The starting design was a 74-residue helical minibinder, modelled against the pyridoxal phosphate homeostasis protein of a Candidatus Diapherotrites archaeon. It bound mainly through its fifth helix, which lay across several of the target's loops. All structures and binding outcomes described here were predicted by computer, not measured.

Target sequence: MSSNLQNITAQIDASCSKVGRTPNVSILAATKGRSIEQIKEAASLGITLFGENYLQEAEKKITAFPNMEWHFIGHLQSNKAKKAVELFNCIQSVDSAKLASKISDAAEKPFPIFLEVNIGSEESKFGVLPENIPSFYNEVKDLPNLAIRGLMCMAPFIDKEQTRSYFQNMKQLAQQLSLKELSMGMSNDYPIAIEEGATIVRLGTVLFGAR

Starting binder sequence: MTEEEFKRLARRLIRKGYGSSAADAVSDLMLEELSRRLTDEELREFASGTEEGEKGFYHALLSFYWDEGAEYAR

In silico complex, binder last:
């Protein structure tokens, strides 16, 4: 794991240098299907930000590492919002006013969220369509106990050569709303995502190795 | 569900959400590796025919593809 993290850090620096940005990029370790021992190793190497996709699997991991920052990065059903607010420090997958309202009701102080964008405009997918993001933001920005940090996406299931334009659109949407953070880029596309302004990259396999 | 049943389901859903060219381009190896990461509950949800279940499939597909599956596609 140490050599993988060295390579990732070097790639982050290279991608930032290529476009003249400061290396203000956080590594989120994606722990789905990873063991407590793998998480402990990542923590020992200085990783402090972790992400999980499923509440049941996450609860054991969060309990074992209560001093780490945990983000929920999977699809969250609205009836699970209270449990997610209890366990996590941030929810990155907010894609409906109903879910945002349930988080607002469950939180006792401003709870950090990202708005998930369906950046490929694929009607059967999770996330808010790009053209609806401004109205969605305005619908939820004034709910009590929410802190909207930025936007999140996964690139569409298409050729790697098209990912840049999707990440460019994410950057433009965030700028339009004066949002500073972009959670985008995974093991196979994080260098391009960083070139286009990613502030959080969500890394599983490139950090932990194959599952 | 058998691995062959999953591959047929996955190609049907990929065709529905991304079109026939995408479904035909996906390798059997990629789908076999995806199936190994899924729980029985996920498989039931994806096969359910409900909008929520099918959206769950696409979320799992994208997460797998951009984390590891792209290397199996080529």
């Amino acid at each position: 794991m140490s050599s993988n993290l060295q390579n990732i850090t070097a790639q982050i620096d290279a991608s930032c240098s290529k476009v003249g940005r400061t290396p203000n990029v956080s590594i989120l370790a994606a722990t789905k299907g990873r063991s407590i021992e793998q998480i402990k190793e990542a923590a020992s190497l200085g990783i402090t930000l972790f992400g999980e996709n499923y509440l049941q699997e996450a609860e054991k991991k969060i309990t074992a590492f209560p001093n780490m920052e945990w983000h929920f990065i999977g699809h969250l059903q609205s009836n699970k919002a209270k449990k997610a607010v209890e366990l996590f420090n941030c929810i990155q997958s907010v894609d409906s006013a109903k879910l945002a309202s349930k988080i607002s009701d469950a939180a006792e102080k401003p709870f950090p969220i990202f708005l998930e964008v369906n950046i490929g405009s694929e009607e059967s997918k999770f996330g808010v369509l790009p053209e609806n993001i401004p109205s969605f933001y305005n619908e939820v920005k004034d709910l009590p106990n929410l802190a909207i940090r930025g936007l999140m996406c996964m690139a569409p299931f298409i050729d790697k050569e098209q990912t840049r334009s999707y990440f460019q659109n994410m950057k433009q949407l965030a700028q339009q709303l004066s949002l500073k953070e972009l959670s985008m880029g995974m093991s196979n596309d994080y260098p391009i995502a960083i070139e286009e302004g990613a502030t959080i990259v969500r890394l599983g396999t490139v950090l932990f190795g194959a599952r | 569900m058998t691995e062959e049943e999953f591959k047929r389901l996955a190609r049907r859903l990929i065709r529905k959400g991304y079109g026939s060219s995408a479904a035909d381009a996906v390798s059997d190896l990629m789908l076999e590796e995806l199936s190994r990461r899924l729980t029985d509950e996920e498989l039931r949800e994806f096969a359910s025919g409900t909008e929520e279940g099918e959206k769950g499939f696409y979320h799992a597909l994208l997460s797998f593809y951009w984390d590891e599956g792209a290397e199996y596609a080529r």

The binder's Tyr18, Val26, Met30, Leu61, Leu62 and Tyr65 gathered around the target's Phe157. At the end of the fifth helix, the binder's Trp66 and Asp67 combined packing with a network of hydrogen bonds, and the adjoining Glu68 paired with the target's Arg211.

The first step put aspartate in place of Glu52 and arginine in place of His59, both in the fifth helix. The predicted outcome was a large loss of binding. Glu52 had hydrogen-bonded to the target's His75, and His59 had rested against its Phe126 and Met154. The variant could not be placed reliably, perhaps because the long, charged arginine fitted that site poorly, and it was set aside.

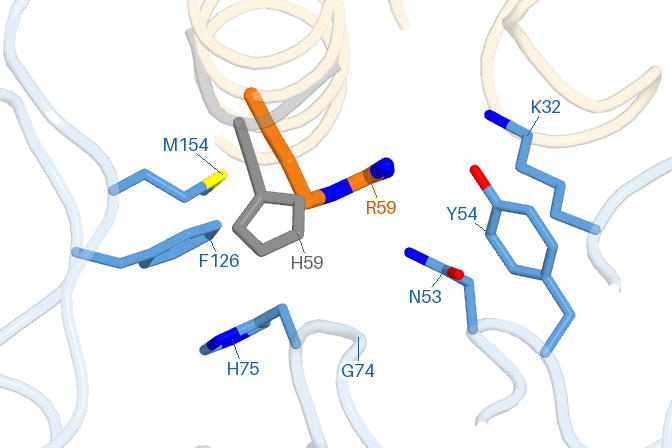
Arginine in place of His59 near the target's His75, Phe126 and Met154, overlaid on the earlier pose, with the old side chain gray, the new one orange and target residues blue. Dashes in these pictures mark polar contacts in a single prediction; the description keeps to bonds found in a majority of the models.

Carrying serine in place of Trp66 and threonine in place of Asp67, the binder was predicted to be severely impaired relative to the starting design. Trp66 had lain among the target's Ala155, Lys160 and Met186, while Asp67 had hydrogen-bonded to its Ser187 and Thr205. No dependable pose remained. Losing both a large ring and a carboxylate probably dismantled an anchor.

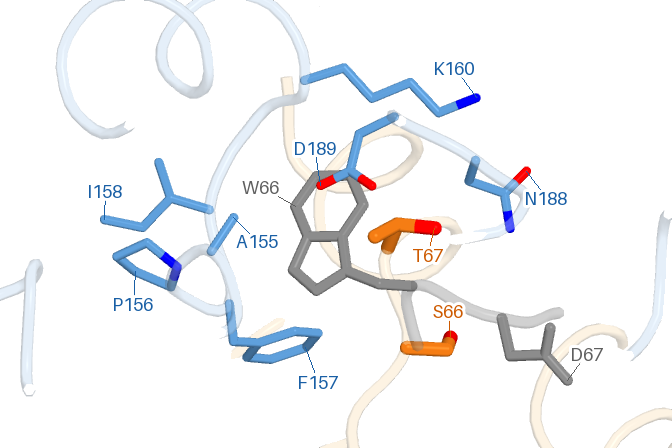
Serine in place of Trp66 and threonine in place of Asp67, overlaid on the earlier pose near the target's Ala155, Pro156 and Asn188.

The variant with alanine in place of Gly17 and glutamate in place of Tyr58 was expected to bind more tightly, and became the best design so far. Position 17, in the first helix, only grazed the target before and after, although alanine generally steadies a helix. Tyr58 had leaned on the target's Ser124 and Lys125; glutamate touched Ser124 and Phe126 and hydrogen-bonded to the Lys125 backbone. This step alone could not apportion the gain.

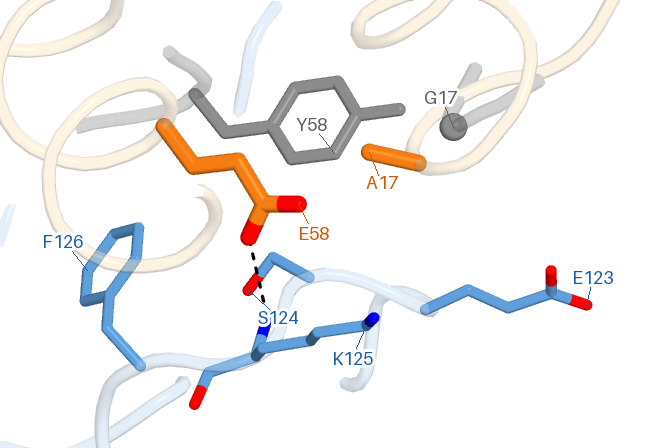
Glutamate in place of Tyr58 and alanine in place of Gly17, beside the target's loop from Glu123 to Phe126.

With glutamine in place of Gly69, modelled binding was much weaker than for the best design so far, and no credible pose emerged. The glycine, in the loop after the fifth helix, had merely brushed the target's Asn188. Contacts did not explain the loss, but the loop may have needed a backbone shape that glycine adopts easily.

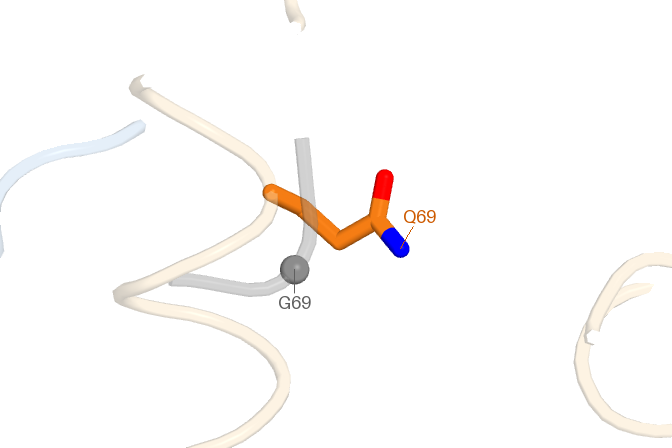
Glutamine in place of Gly69, with no target residue near enough to be drawn.

Valine in place of Glu51, with phenylalanine in place of Glu71, sharply reduced predicted engagement of the target. Glu51, in the fifth helix, lost a faint contact with the target's Lys125, and loop position 71 made no lasting contact in either form. The binder's Glu58 also left the target's Ser124. These small shifts hardly accounted for the result; leaving greasy side chains exposed may have contributed.

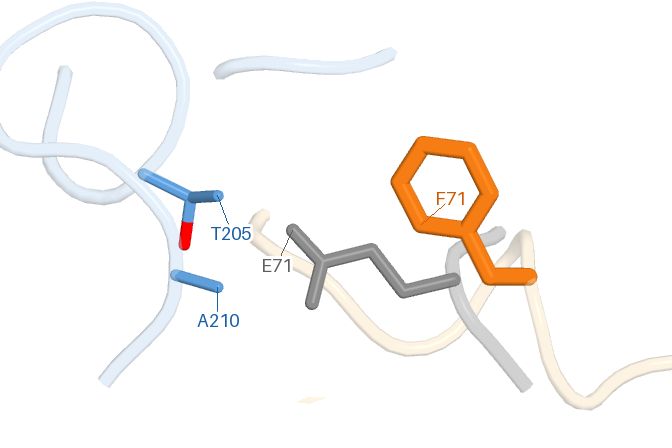
Phenylalanine in place of Glu71, with the target's Thr205 and Ala210.

The outcome of aspartate in place of Glu52 and glutamine in place of Glu71 was a predicted gain in binding, and both changes were kept. The shorter acid preserved the hydrogen bond to the target's His75 and the contact with its Gln77, while Gln71 stayed clear of the interface. The contacts therefore left the gain unexplained. Since aspartate was tolerated here, Arg59 became the likelier cause of the first step's loss.

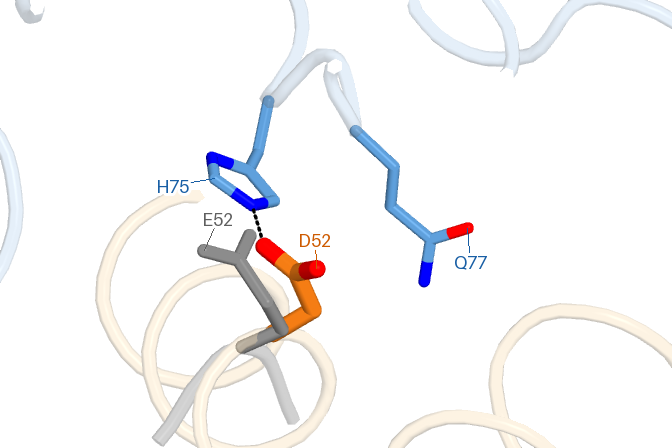
Aspartate in place of Glu52, beside the target's His75 and Gln77.

Carrying asparagine in place of Arg37 and glycine in place of Ala60, the binder was greatly impaired in predicted binding and had no trustworthy pose. Arg37, in the third helix, had lain against the target's Arg211 despite their like charges, and hydrogen-bonded to it through the binder's backbone. Ala60 had made no regular contact, but glycine there may have loosened the fifth helix.

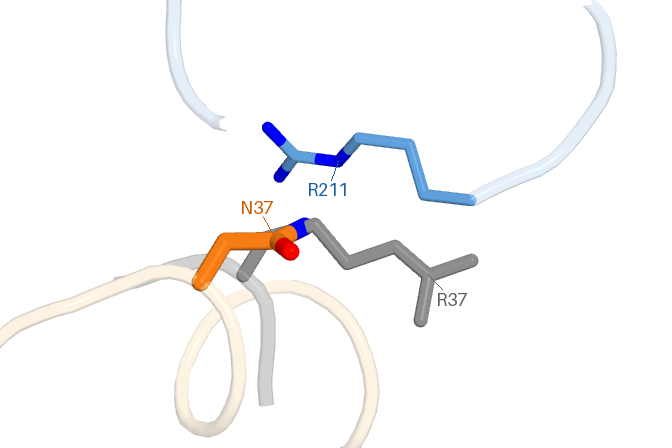
Asparagine in place of Arg37, overlaid on the earlier pose beside the target's Arg211.

A variant that again had asparagine in place of Arg37, now with phenylalanine in place of Leu62, was computed to bind less tightly than the best design so far. Asn37 hydrogen-bonded to the target's Arg211. Phe62 kept leucine's contacts with the target's Phe126, Met154 and Phe157 and added Ala155 and Pro156, but the binder's Ala17, Glu58 and Tyr65 lost hydrogen bonds. The larger ring may have displaced its neighbours, although neither change was tested alone.

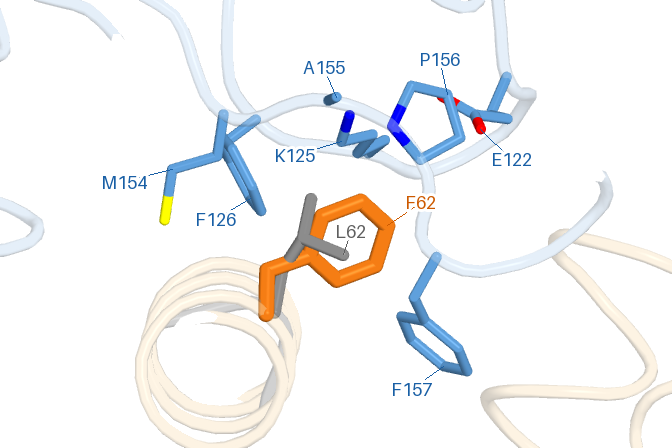
Phenylalanine in place of Leu62, among the target's Phe126, Met154, Pro156 and Phe157.

When tyrosine was restored in place of Glu58, the binder was predicted to bind more strongly and became the best design so far. The ring lay against the target's Ser124 and Phe126, giving up glutamate's hydrogen bonds to Ser124 and the Lys125 backbone. The binder's Asp67 also gained a salt bridge to the target's Arg211. Aromatic packing apparently suited this loop better, suggesting that the earlier gain had come from Ala17.

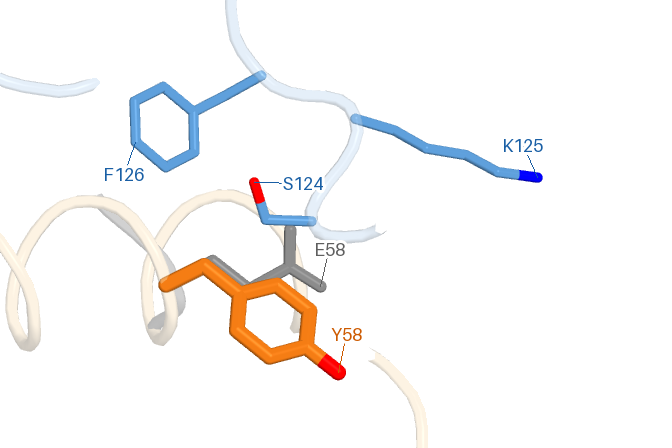
Tyrosine in place of Glu58, beside the target's Ser124, Lys125 and Phe126.

Histidine in place of Lys55 and tyrosine in place of Leu61, both in the fifth helix, greatly reduced modelled engagement. His55 retained contact with the target's His75, Lys125 and Phe126 and added a hydrogen bond to the Lys125 backbone. Tyr61 still touched the target's Phe157, but the binder's Met30 no longer did, and the Asp67 salt bridge disappeared. The rings may have crowded an already close fit.

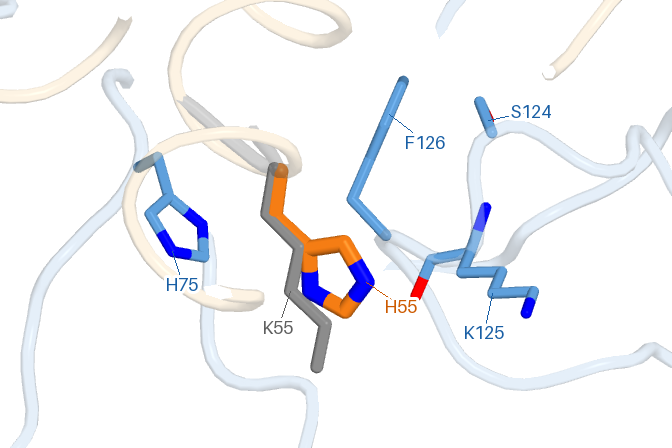
Histidine in place of Lys55, near the target's His75, Lys125 and Phe126.

The outcome of methionine in place of Asp52 was a predicted loss of binding. Methionine settled against the target's Phe126, abandoning the hydrogen bond to His75 and the contact with Gln77. The position seemed to need a hydrogen-bonding group, which both acids had supplied.

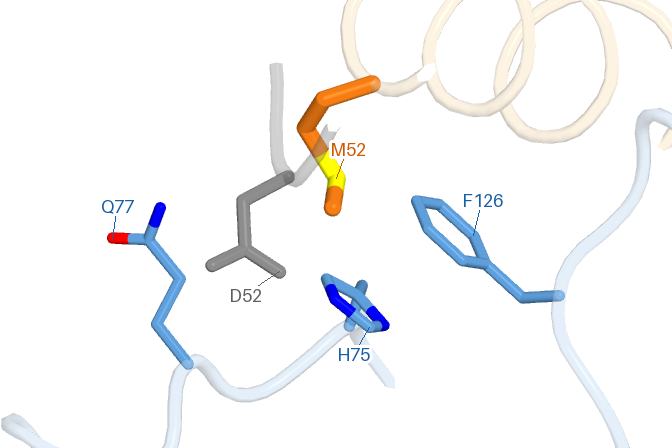
Methionine in place of Asp52, with the target's His75, Gln77 and Phe126.

Carrying isoleucine in place of His59, the binder was expected to be heavily impaired. Isoleucine still touched the target's His75, Phe126 and Met154, but lost histidine's contact with Gly74 and its hydrogen bond to Glu116. Taken with the arginine variant, this suggested a site that required a compact, polar ring.

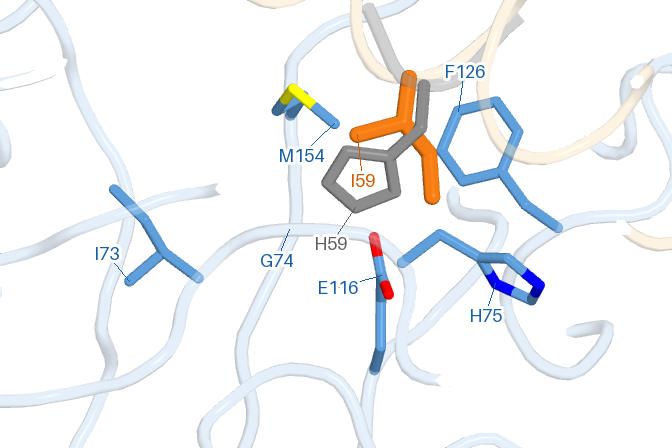
Isoleucine in place of His59, among the target's Gly74, His75, Glu116, Phe126 and Met154.

The variant with glutamate in place of Arg37 and leucine in place of Asp67 was predicted to bind far less tightly than the best design so far. Glu37 formed salt bridges with the target's Lys32 and Arg211. Leu67 lay against the target's Ala30, Lys32, Met186 and Arg202, but lacked aspartate's side-chain hydrogen bonds to Ser187 and Thr205 and its salt bridge to Arg211. The new charge pairs may not have compensated for emptying that polar site of its acid.

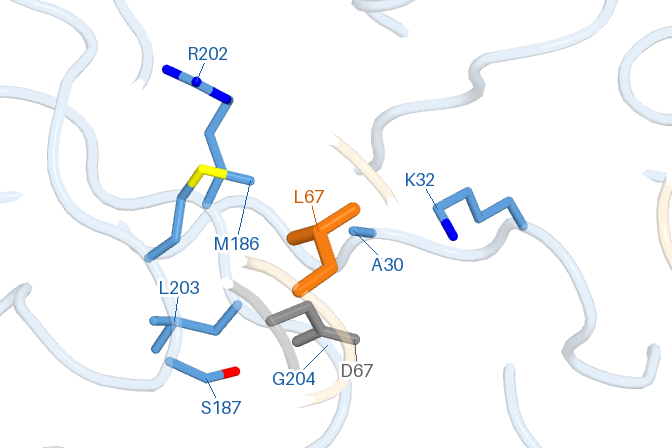
Leucine in place of Asp67, near the target's Lys32, Met186, Ser187 and Arg202.

With leucine in place of both Gly69 and Ala70, computed binding was far weaker and the pose became uncertain. Both small loop residues had only skimmed the target's Asn188. As with glutamine at position 69, the loop may have been unable to accommodate the bulk or the loss of glycine's flexibility.

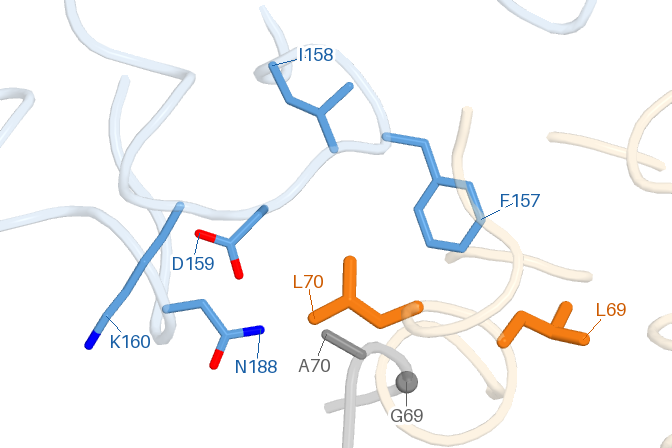
Leucine in place of Gly69 and Ala70, near the target's Phe157, Lys160 and Asn188.

Proline in place of Arg37, with arginine in place of Glu42, strongly reduced predicted engagement and shifted the pose. Pro37 still touched the target's Arg211. In the fourth helix, Arg42 stayed against the target's Tyr54 but exchanged a salt bridge with Lys32 for one with Glu57. Either a proline-distorted helix or the charge reversal could have been responsible.

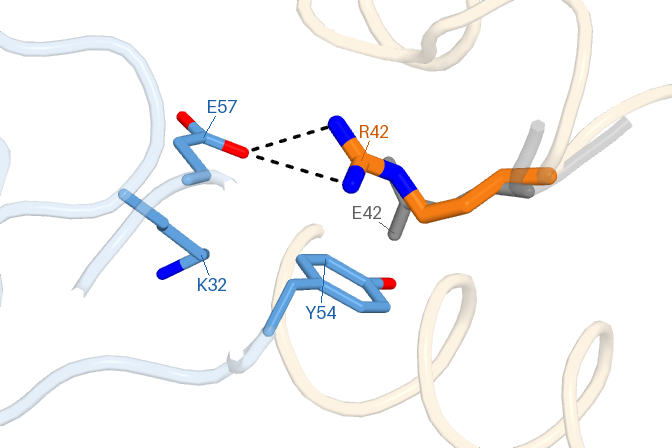
Arginine in place of Glu42, with the target's Lys32, Tyr54 and Glu57.

The outcome of glutamate in place of Ala25 was no real change in predicted binding, and the change was not kept. Neither side chain, in the second helix, made lasting contact with the target.

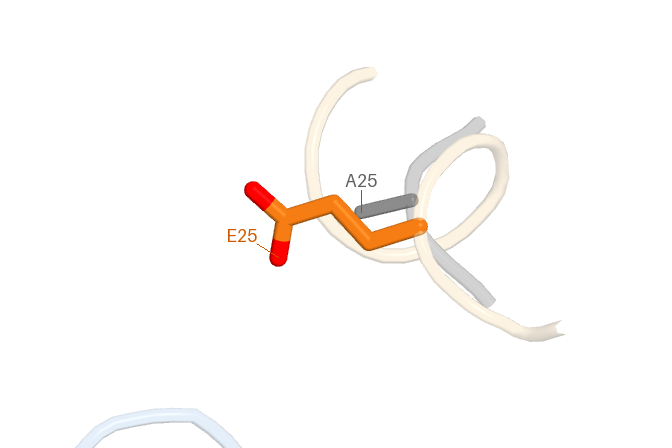
Glutamate in place of Ala25, with no target residue within drawing range.

The best design overall was the one obtained by restoring Tyr58. It differed from the start by Ala17, Asp52 and Gln71, and was predicted to bind far better, with a confidently modelled interface.

Final binder sequence: MTEEEFKRLARRLIRKAYGSSAADAVSDLMLEELSRRLTDEELREFASGTEDGEKGFYHALLSFYWDEGAQYAR

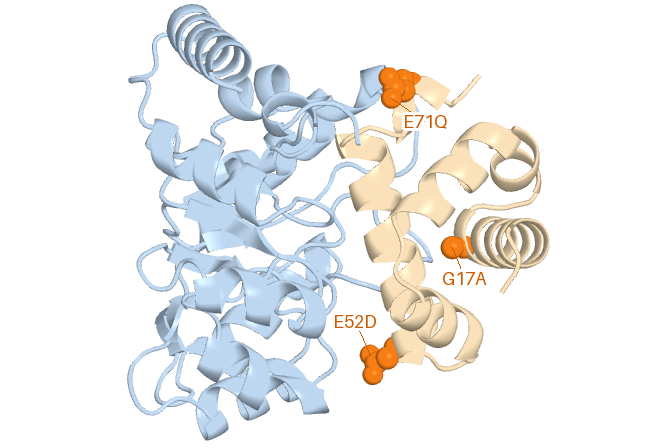
The final complex, with the target pale blue, the binder pale orange and the side chains that differ from the start as orange spheres.

Against this target, the predictions favored an intact fifth helix with a hydrogen-bonding acid at position 52 for the target's His75, tyrosine at 58 against its Ser124 and Phe126, and histidine at 59 reaching its Glu116. The best design also retained Trp66 and Asp67 as an apparent anchor, a hydrophobic cluster including Leu61 and Leu62 around the target's Phe157, and acids at 42, 45 and 68 facing the target's Lys32, Lys80 and Arg211. Alanine at 17 probably helped, and glycine was preferred at 69.

The predictions disfavored hydrophobic replacements at 52 and 59 and bulk at 69. Less certainly, because the changes came in pairs, they also disfavored larger rings at 61 or 62, removal of Asp67, and replacement of Arg37 despite its like-charged neighbour. Additional contacts or salt bridges did not by themselves bring better predicted binding.